Designing a minibinder against a bacterial RapZ C-terminal domain-containing protein

This site on a bacterial RapZ C-terminal domain-containing protein mixes positively charged side chains with aromatic rings, spread over loops and helices. A binder has to cover the rings while giving the charged groups either a partner or continued access to water.

Target sequence: MEIIKNGTGRLRVTLFSFGFKHGHPEADLVWDVRFLPNPYWVPALKEYSGLEQEVARYVLDNEAGQEFLRLVEPLVQFTLNHHHRAKREMIRLAIGCTGGRHRSVAVTEFLGRALARRDYCVEVFHRDIDKR

Starting design, an 86-residue helical minibinder: DEEEEEDLEEEVDDFFMDLEHMQEVAERAARENGDNELAKKLLALIEIVRSRVKEYRRDGERDKAREVIEEFGPILVRLHERLLNQ

Predicted starting complex, target first:
């Protein structure tokens, strides 16, 4: 049995969602997405999370959401690429909204999938998704 | 109760950001069509709701501020969506 060392030569990316009301995160980059539509005020969506497709559509399938994704995805890739070239081993990206259940979760899931397609070693989690 | 008070402040601030967005849309609609009654209705309700929440927060009436937000948030969003679909 071989002991497998941590991914040599790859930047490890931790990408996670949080709620500002539950405390600021420990992260290298923080993005506040509270300018996106808030599903909390839509009764059909309120009790779900940003993991549900209908919530994610409400948050992202609109003019502001689509423009944000178009701008942020290449910016994140640029940032990660240059940290990788500089031999950085790990970087933490946090996406925040007020409660950490809807908007930040939806954005985090989208970015996580985008980064996974680019061969980054990406860990995704949702810090406050089960908090009230 | 300091943690609960901080949660209210974040919730109110987030709600006020939602109000600002809806107000900007309604003001634009009213400028483009001075007879837009839905825009006028939304603007009037936003002002009433904002004022009431500010008063309850100022007076430390935490539960009442939340009640206003919870009652009117969905109503405001519904009016806003109707305005967008005109």
């Amino acid at each position: 049995m071989e002991i497998i060392k941590n991914g040599t030569g790859r930047l490890r990316v931790t990408l996670f969602s949080f709620g500002f009301k539950h405390g600021h995160p420990e992260a290298d980059l923080v993005w506040d997405v509270r300018f996106l539509p808030n599903p909390y005020w839509v009764p059909a969506l309120k009790e779900y999370s940003g993991l549900e497709q209908e919530v994610a559509r409400y948050v992202l399938d609109n003019e502001a959401g689509q423009e944000f994704l178009r701008l942020v995805e290449p910016l994140v890739q640029f940032t990660l690429n240059h940290h990788h070239r500089a031999k950085r081993e790990m970087i933490r990206l946090a996406i925040g909204c007020t409660g950490g259940r809807h908007r930040s979760v939806a954005v985090t899931e989208f970015l996580g999938r985008a980064l996974a397609r680019r061969d980054y070693c990406v860990e995704v989690f949702h810090r406050d998704i089960d908090k009230r | 109760d300091e943690e609960e008070e901080e949660d209210l402040e974040e919730e109110v601030d987030d709600f006020f950001m939602d109000l600002e967005h809806m107000q900007e849309v309604a003001e634009r609609a009213a400028r483009e069509n001075g007879d837009n009654e839905l825009a006028k209705k939304l603007l009037a309700l936003i002002e009433i709701v904002r004022s009431r929440v500010k008063e309850y927060r100022r007076d430390g009436e935490r539960d009442k501020a939340r009640e206003v937000i919870e009652e009117f948030g969905p109503i405001l969003v519904r009016l806003h969506e109707r305005l967008l679909n005109q």

All structures and binding effects here are computed estimates, which experiments would have to confirm.

On the binder's helix 1, Glu10, Glu11 and Asp14 form salt bridges with target Arg34, Lys21 and Arg103, respectively. Binder Phe15 joins Ile69 and Val77 of helix 3 around target Trp41, while Glu70 and Glu81 reach target Tyr40 and Tyr58. Each variant is made from, and compared with, the working design, meaning the best design so far.

1. What does Glu81Leu do on helix 3? Result: The variant ranks worse. Binder Glu81 hydrogen-bonds to target Tyr58, which a leucine side chain cannot do. The variant has no reliably predicted binding arrangement, so the lost bond is only a plausible explanation.

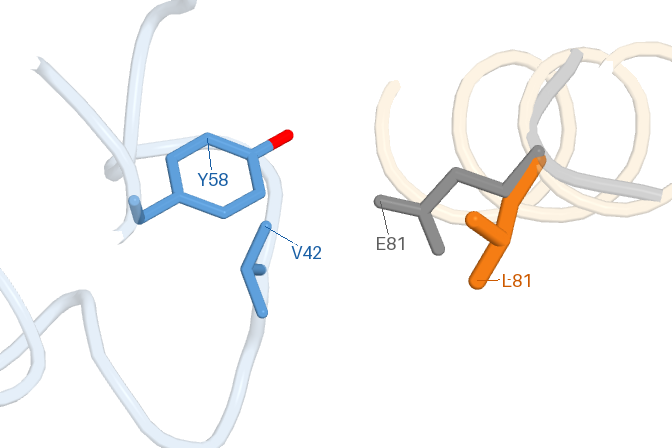
Glu81Leu is overlaid on the earlier pose near target Val42 and Tyr58, with the old side chain gray, the new one orange and target residues blue. Here and below, any dashes link polar atoms that lie close in one sampled model; the description keeps to bonds found in a majority of the models.

2. How does Met17Asn + Glu81Gln fare? Result: It underperforms in silico, and its placement is uncertain. Binder Met17 lies against target Arg34, which the shorter asparagine may not reach. Glutamine can still hydrogen-bond but offers target Tyr58 a neutral partner. Either substitution could be responsible.

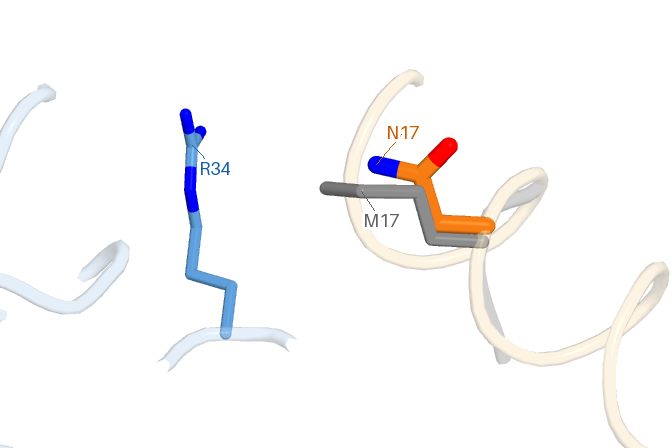
Met17Asn is overlaid on the earlier pose beside target Arg34.

3. What follows from the charge reversal Glu10Arg? Result: The design ranks far worse. Binder Glu10 pairs with target Arg34, and arginine would bring a positive charge close to both Arg34 and target Lys21. Repulsion or crowding is a reasonable inference, though no dependable pose emerges to show it.

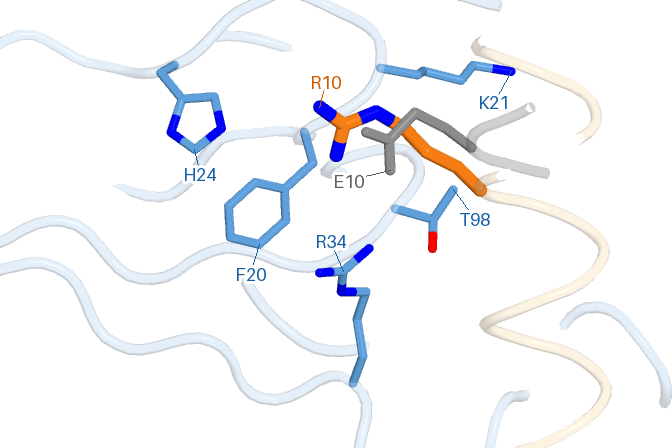
Glu10Arg is shown with target Phe20, Lys21, His24, Arg34 and Thr98.

4. What is the effect of Ile69Val + Glu70Ala? Result: This pair ranks worse. Binder Ile69 contacts target Trp41, while Glu70 rests against target Tyr40, hydrogen-bonds to it and pairs with Lys46. Shortening both side chains probably gives up some of these interactions, but the modelled complex is uncertain and the two effects cannot be separated.

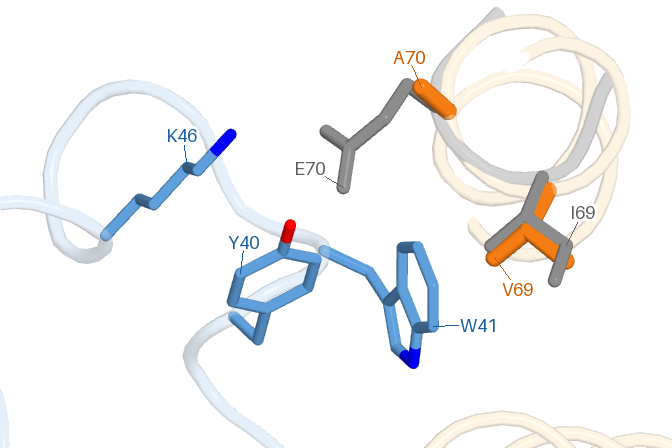
Ile69Val + Glu70Ala is shown with target Tyr40, Trp41 and Lys46.

5. How does Glu10Val + His21Met compare? Result: It outperforms the starting design in silico and becomes the working design. Binder position 10 trades its salt bridge with target Arg34 for packing against Phe20 and Lys21, whose ring and hydrocarbon stem suit a small nonpolar side chain. Binder Met21 grazes target Phe35, where histidine had no steady contact. Added nonpolar contact may explain the gain, but neither substitution can be credited alone.

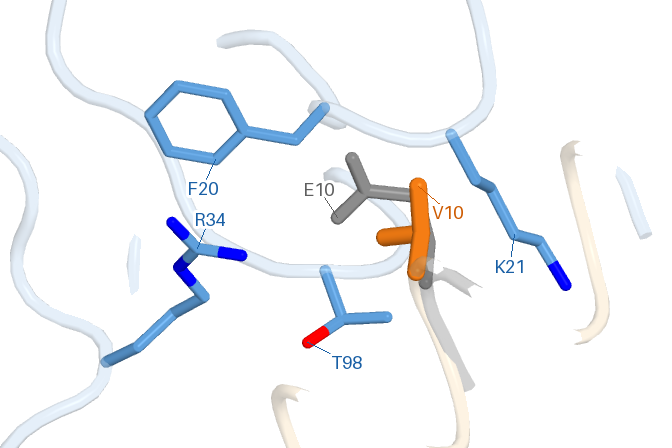
Glu10Val is shown with target Phe20, Lys21, Arg34 and Thr98.

6. What does Asp14His do on helix 1? Result: It ranks far worse, with no trustworthy pose. Binder Asp14 nestles against target Arg34 and Thr98, hydrogen-bonds to Thr98 and forms a salt bridge with Arg103. Histidine is bulkier and lacks the negative charge, so it probably fits poorly near two arginines.

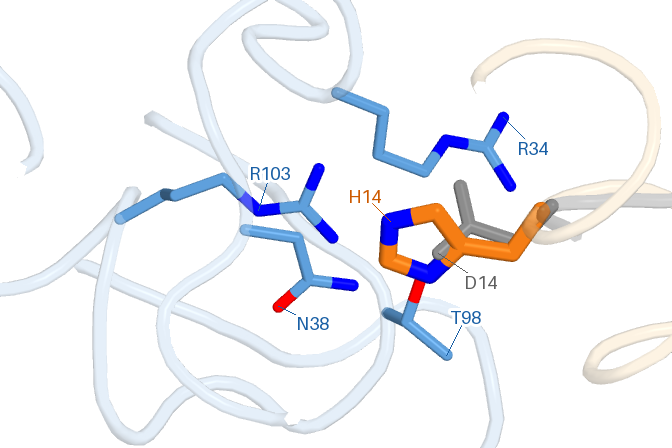
Asp14His is overlaid on the earlier pose among target Arg34, Asn38, Thr98 and Arg103.

7. What happens with Glu11Tyr? Result: The variant underperforms in silico. Binder Glu11 forms a salt bridge with target Lys21, whereas tyrosine leans against target Trp41. The new aromatic contact apparently does not repay the loss of the charge pair.

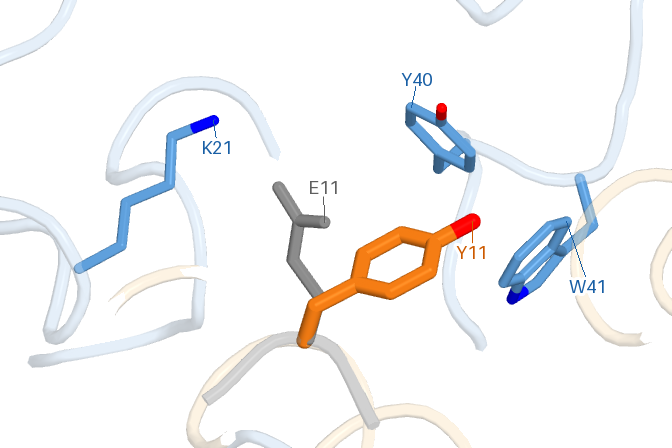
Glu11Tyr is shown with target Lys21, Tyr40 and Trp41.

8. How does Phe15Gln fare? Result: Its rank is far worse. Binder Phe15 presses against target Trp41, ring to ring. The variant cannot be placed with confidence, but a flexible polar amide is likely a poor replacement for that broad hydrophobic surface.

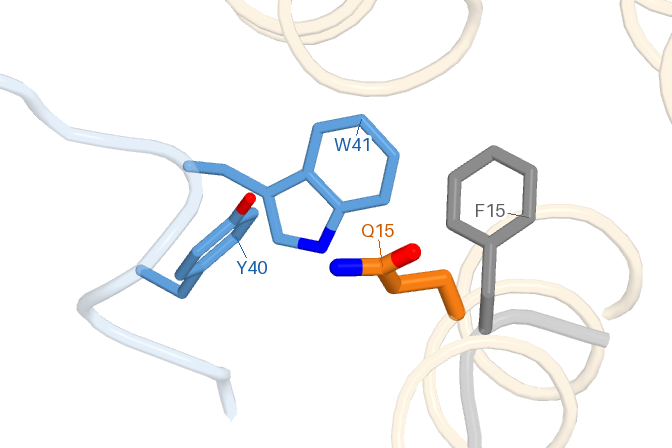
Phe15Gln is shown with target Tyr40 and Trp41.

9. What is the effect of Asp14Asn? Result: It underperforms by a wide margin in silico and yields no reliable complex. Asparagine is nearly the size of aspartate and could in principle still hydrogen-bond to target Thr98, but it cannot form a salt bridge with an arginine. This suggests that the charge itself matters at binder position 14.

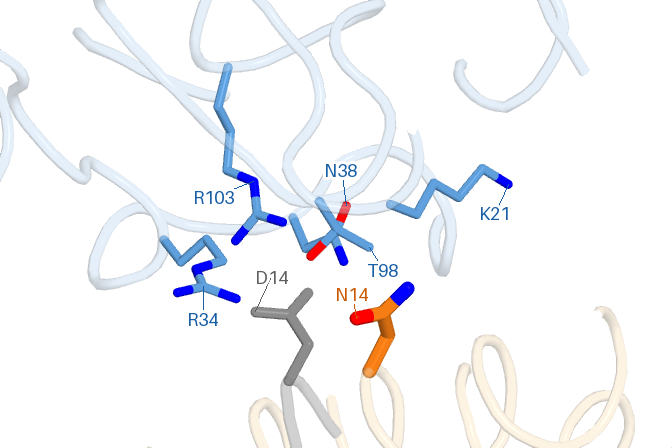
Asp14Asn is shown with target Lys21, Arg34, Asn38, Thr98 and Arg103.

10. What does Asp7Ile + Asp14Trp do? Result: The pair ranks far worse, and its binding geometry is unresolved. Binder Asp7 only brushes target Lys21, whereas Asp14 engages Arg34, Thr98 and Arg103. Given the other substitutions at position 14, the large uncharged tryptophan is the likelier cause, although the effect of Ile7 is not isolated.

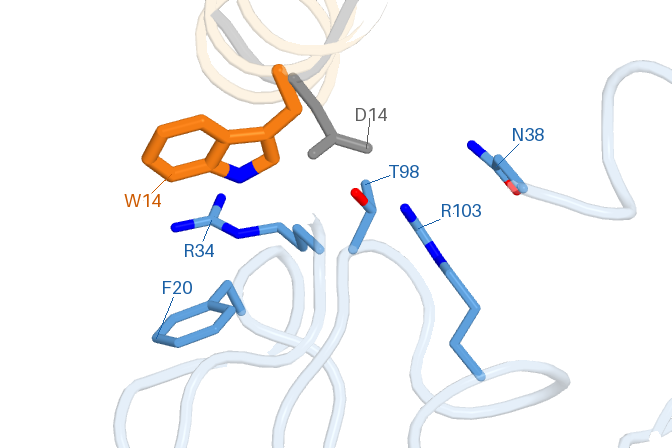
Asp14Trp is overlaid on the earlier pose among target Phe20, Arg34, Asn38, Thr98 and Arg103.

11. How does Val10Asp + Met21Asn compare? Result: It ranks worse than the working design. Binder Asp10 only skims target Lys21 and Thr98, losing valine's packing with Phe20 and Lys21. Binder Asn21 replaces a light touch on target Phe35 with a hydrogen bond to its backbone, and binder Arg28 gains a salt bridge with target Glu63. These polar gains seem not to offset the lost packing, perhaps because polar groups must shed water to pair up.

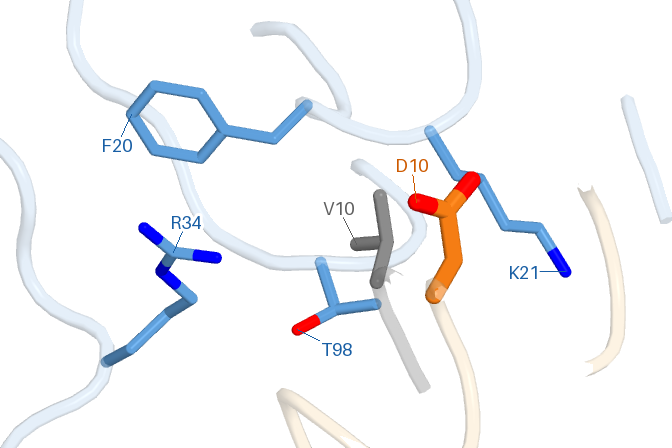
Val10Asp is shown with target Phe20, Lys21, Arg34 and Thr98.

12. What follows from Val10Gln + Asp14Thr? Result: The variant underperforms heavily in silico. Glutamine puts a polar group where valine meets target Phe20, and threonine removes the charge facing target Arg103. With no dependable pose, the blame cannot be divided, but the outcome matches every other replacement of binder Asp14.

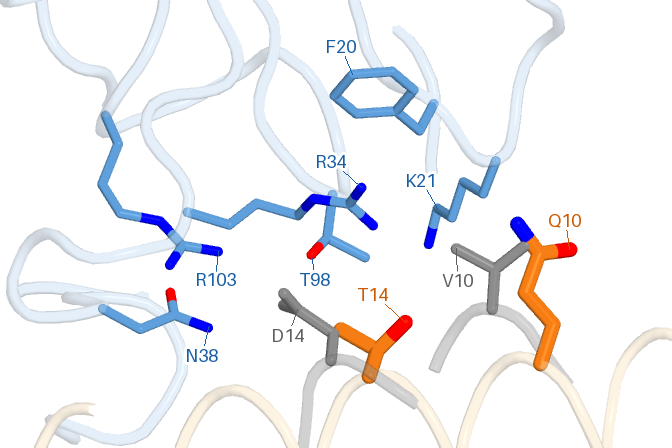
Val10Gln + Asp14Thr is shown with target Phe20, Lys21, Arg34, Asn38, Thr98 and Arg103.

13. What happens with Gly73Leu on helix 3? Result: It ranks far worse, leaving the binder's position in doubt. Binder Gly73 makes only glancing contact with target Trp41. Its lack of a side chain may leave room for that ring or for the binder's own helices to pack, room that leucine would occupy.

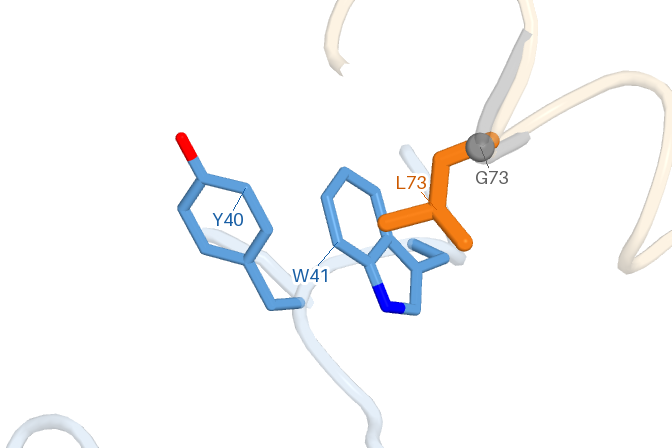
Gly73Leu is overlaid on the earlier pose beside target Tyr40 and Trp41.

14. How does Glu70Gln fare? Result: The working design ranks better than this variant. Glutamine keeps the hydrogen bond and packing with target Tyr40 but loses the salt bridge with Lys46. Binder Glu11 also loses its salt bridge with target Lys21, so weaker charge pairing is the likely cost.

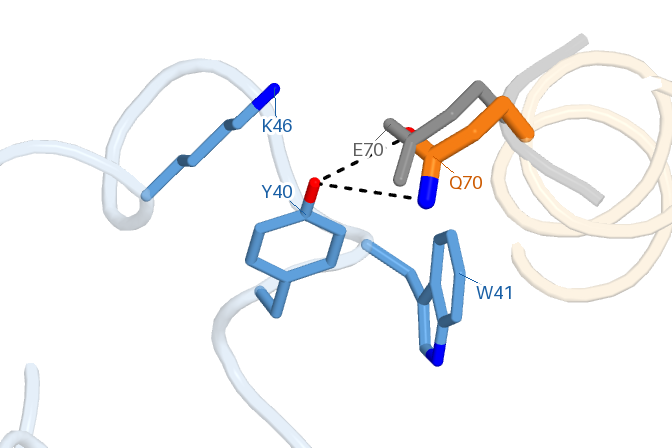
Glu70Gln is shown with target Tyr40, Trp41 and Lys46.

15. What does Glu70Ile do at the same position? Result: It ranks far worse, and no convincing pose is predicted. Isoleucine can neither pair with target Lys46 nor hydrogen-bond to Tyr40. The steeper fall than with glutamine suggests that the hydrogen bond counts too, though branched shape may contribute, since the variant containing Ala70 suffers less against its own parent.

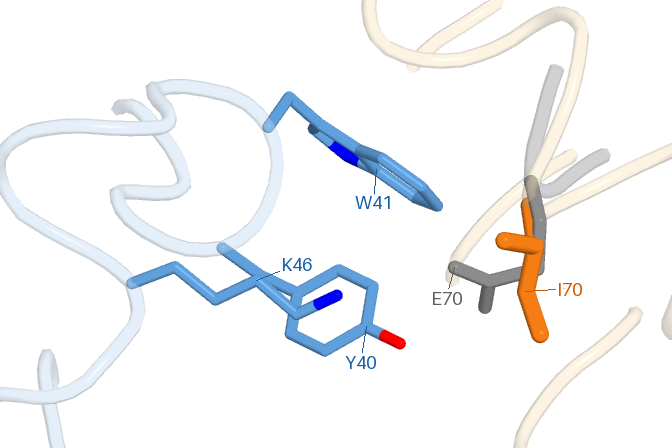
Glu70Ile is shown with target Tyr40, Trp41 and Lys46.

16. What follows from the charge reversal Asp7Lys? Result: The variant far outperforms the working design in silico and replaces it. Where aspartate hardly reaches target Lys21, binder Lys7 lies along both Lys21 and His22. Binder Glu11 adds packing against target Lys21, while Asp14 loses its salt bridge with target Arg103, though it pairs with Arg34 in this design's model. Simple charge matching would not favor lysine beside lysine, so the long side chain's reach across this loop may be what helps.

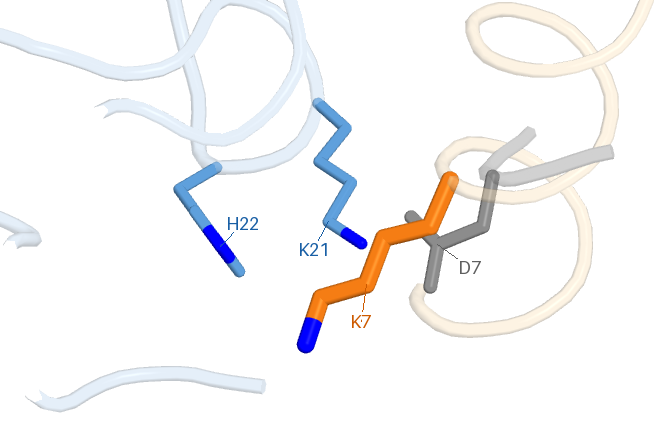
Asp7Lys is shown with target Lys21 and His22.

17. What is the effect of Lys7Phe? Result: It ranks far worse, so Lys7 stays. Phenylalanine keeps contact with target Lys21 but not His22. Elsewhere, binder Asp18 gains a hydrogen bond to target Asn38, and binder Glu81 no longer packs against target Tyr58. A rigid ring may follow the loop less well than lysine and shift the binder, although these modest changes do not fully explain so large a drop.

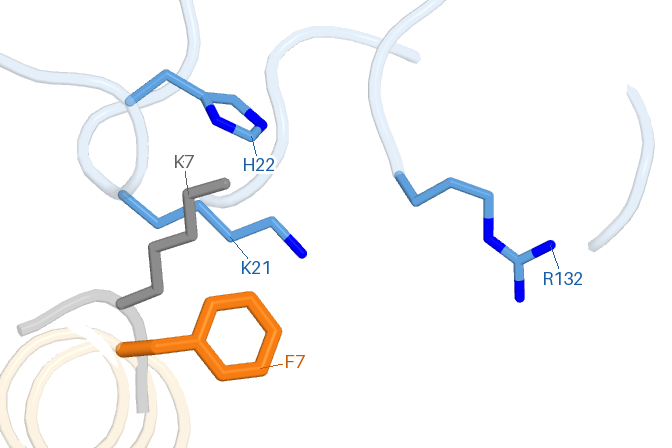
Lys7Phe is shown with target Lys21, His22 and Arg132.

The best design overall is variant 16, which carries Asp7Lys + Glu10Val + His21Met. It ranks far better than the starting design, and its interface is predicted with confidence.

Final sequence: DEEEEEKLEVEVDDFFMDLEMMQEVAERAARENGDNELAKKLLALIEIVRSRVKEYRRDGERDKAREVIEEFGPILVRLHERLLNQ

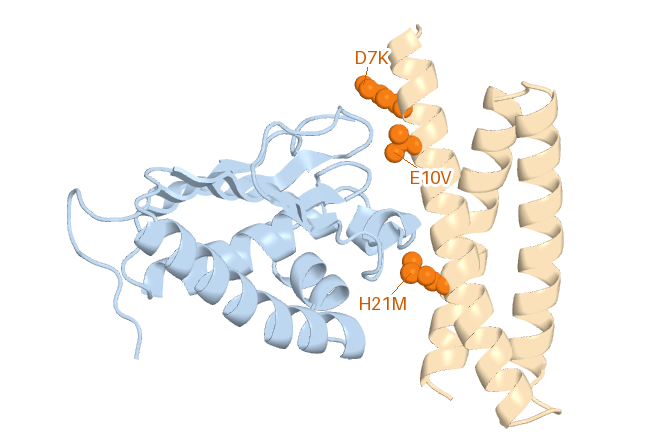
The final complex is shown with the target pale blue, the binder pale orange and the side chains that differ from the start as orange spheres.

The predictions favor a binder with acidic side chains at specific places. Binder Asp14, beside target Arg34 and Thr98, is the clearest case, since every variant replacing it ranks far worse, even with asparagine. Glutamate is favored at binder position 11 for target Lys21, at 70 for Tyr40 and Lys46, and at 81 for Tyr58.

Around target Trp41, the predictions favor an aromatic ring at binder position 15 and glycine at 73. Binder Ile69, Pro74 and Val77 add nonpolar contact with that tryptophan, Asp18 hydrogen-bonds to it, and Met17 covers target Arg34, though none of these is tested alone. Along target Phe20 to His22, the preferred binder has a long, flexible lysine at 7 and a small nonpolar valine at 10, the latter supported only together with Met21 against target Phe35.

The changes to avoid, by these predictions, are neutralizing the key acids, making binder position 15 polar, adding bulk at 73, and placing arginine at 10 or phenylalanine at 7.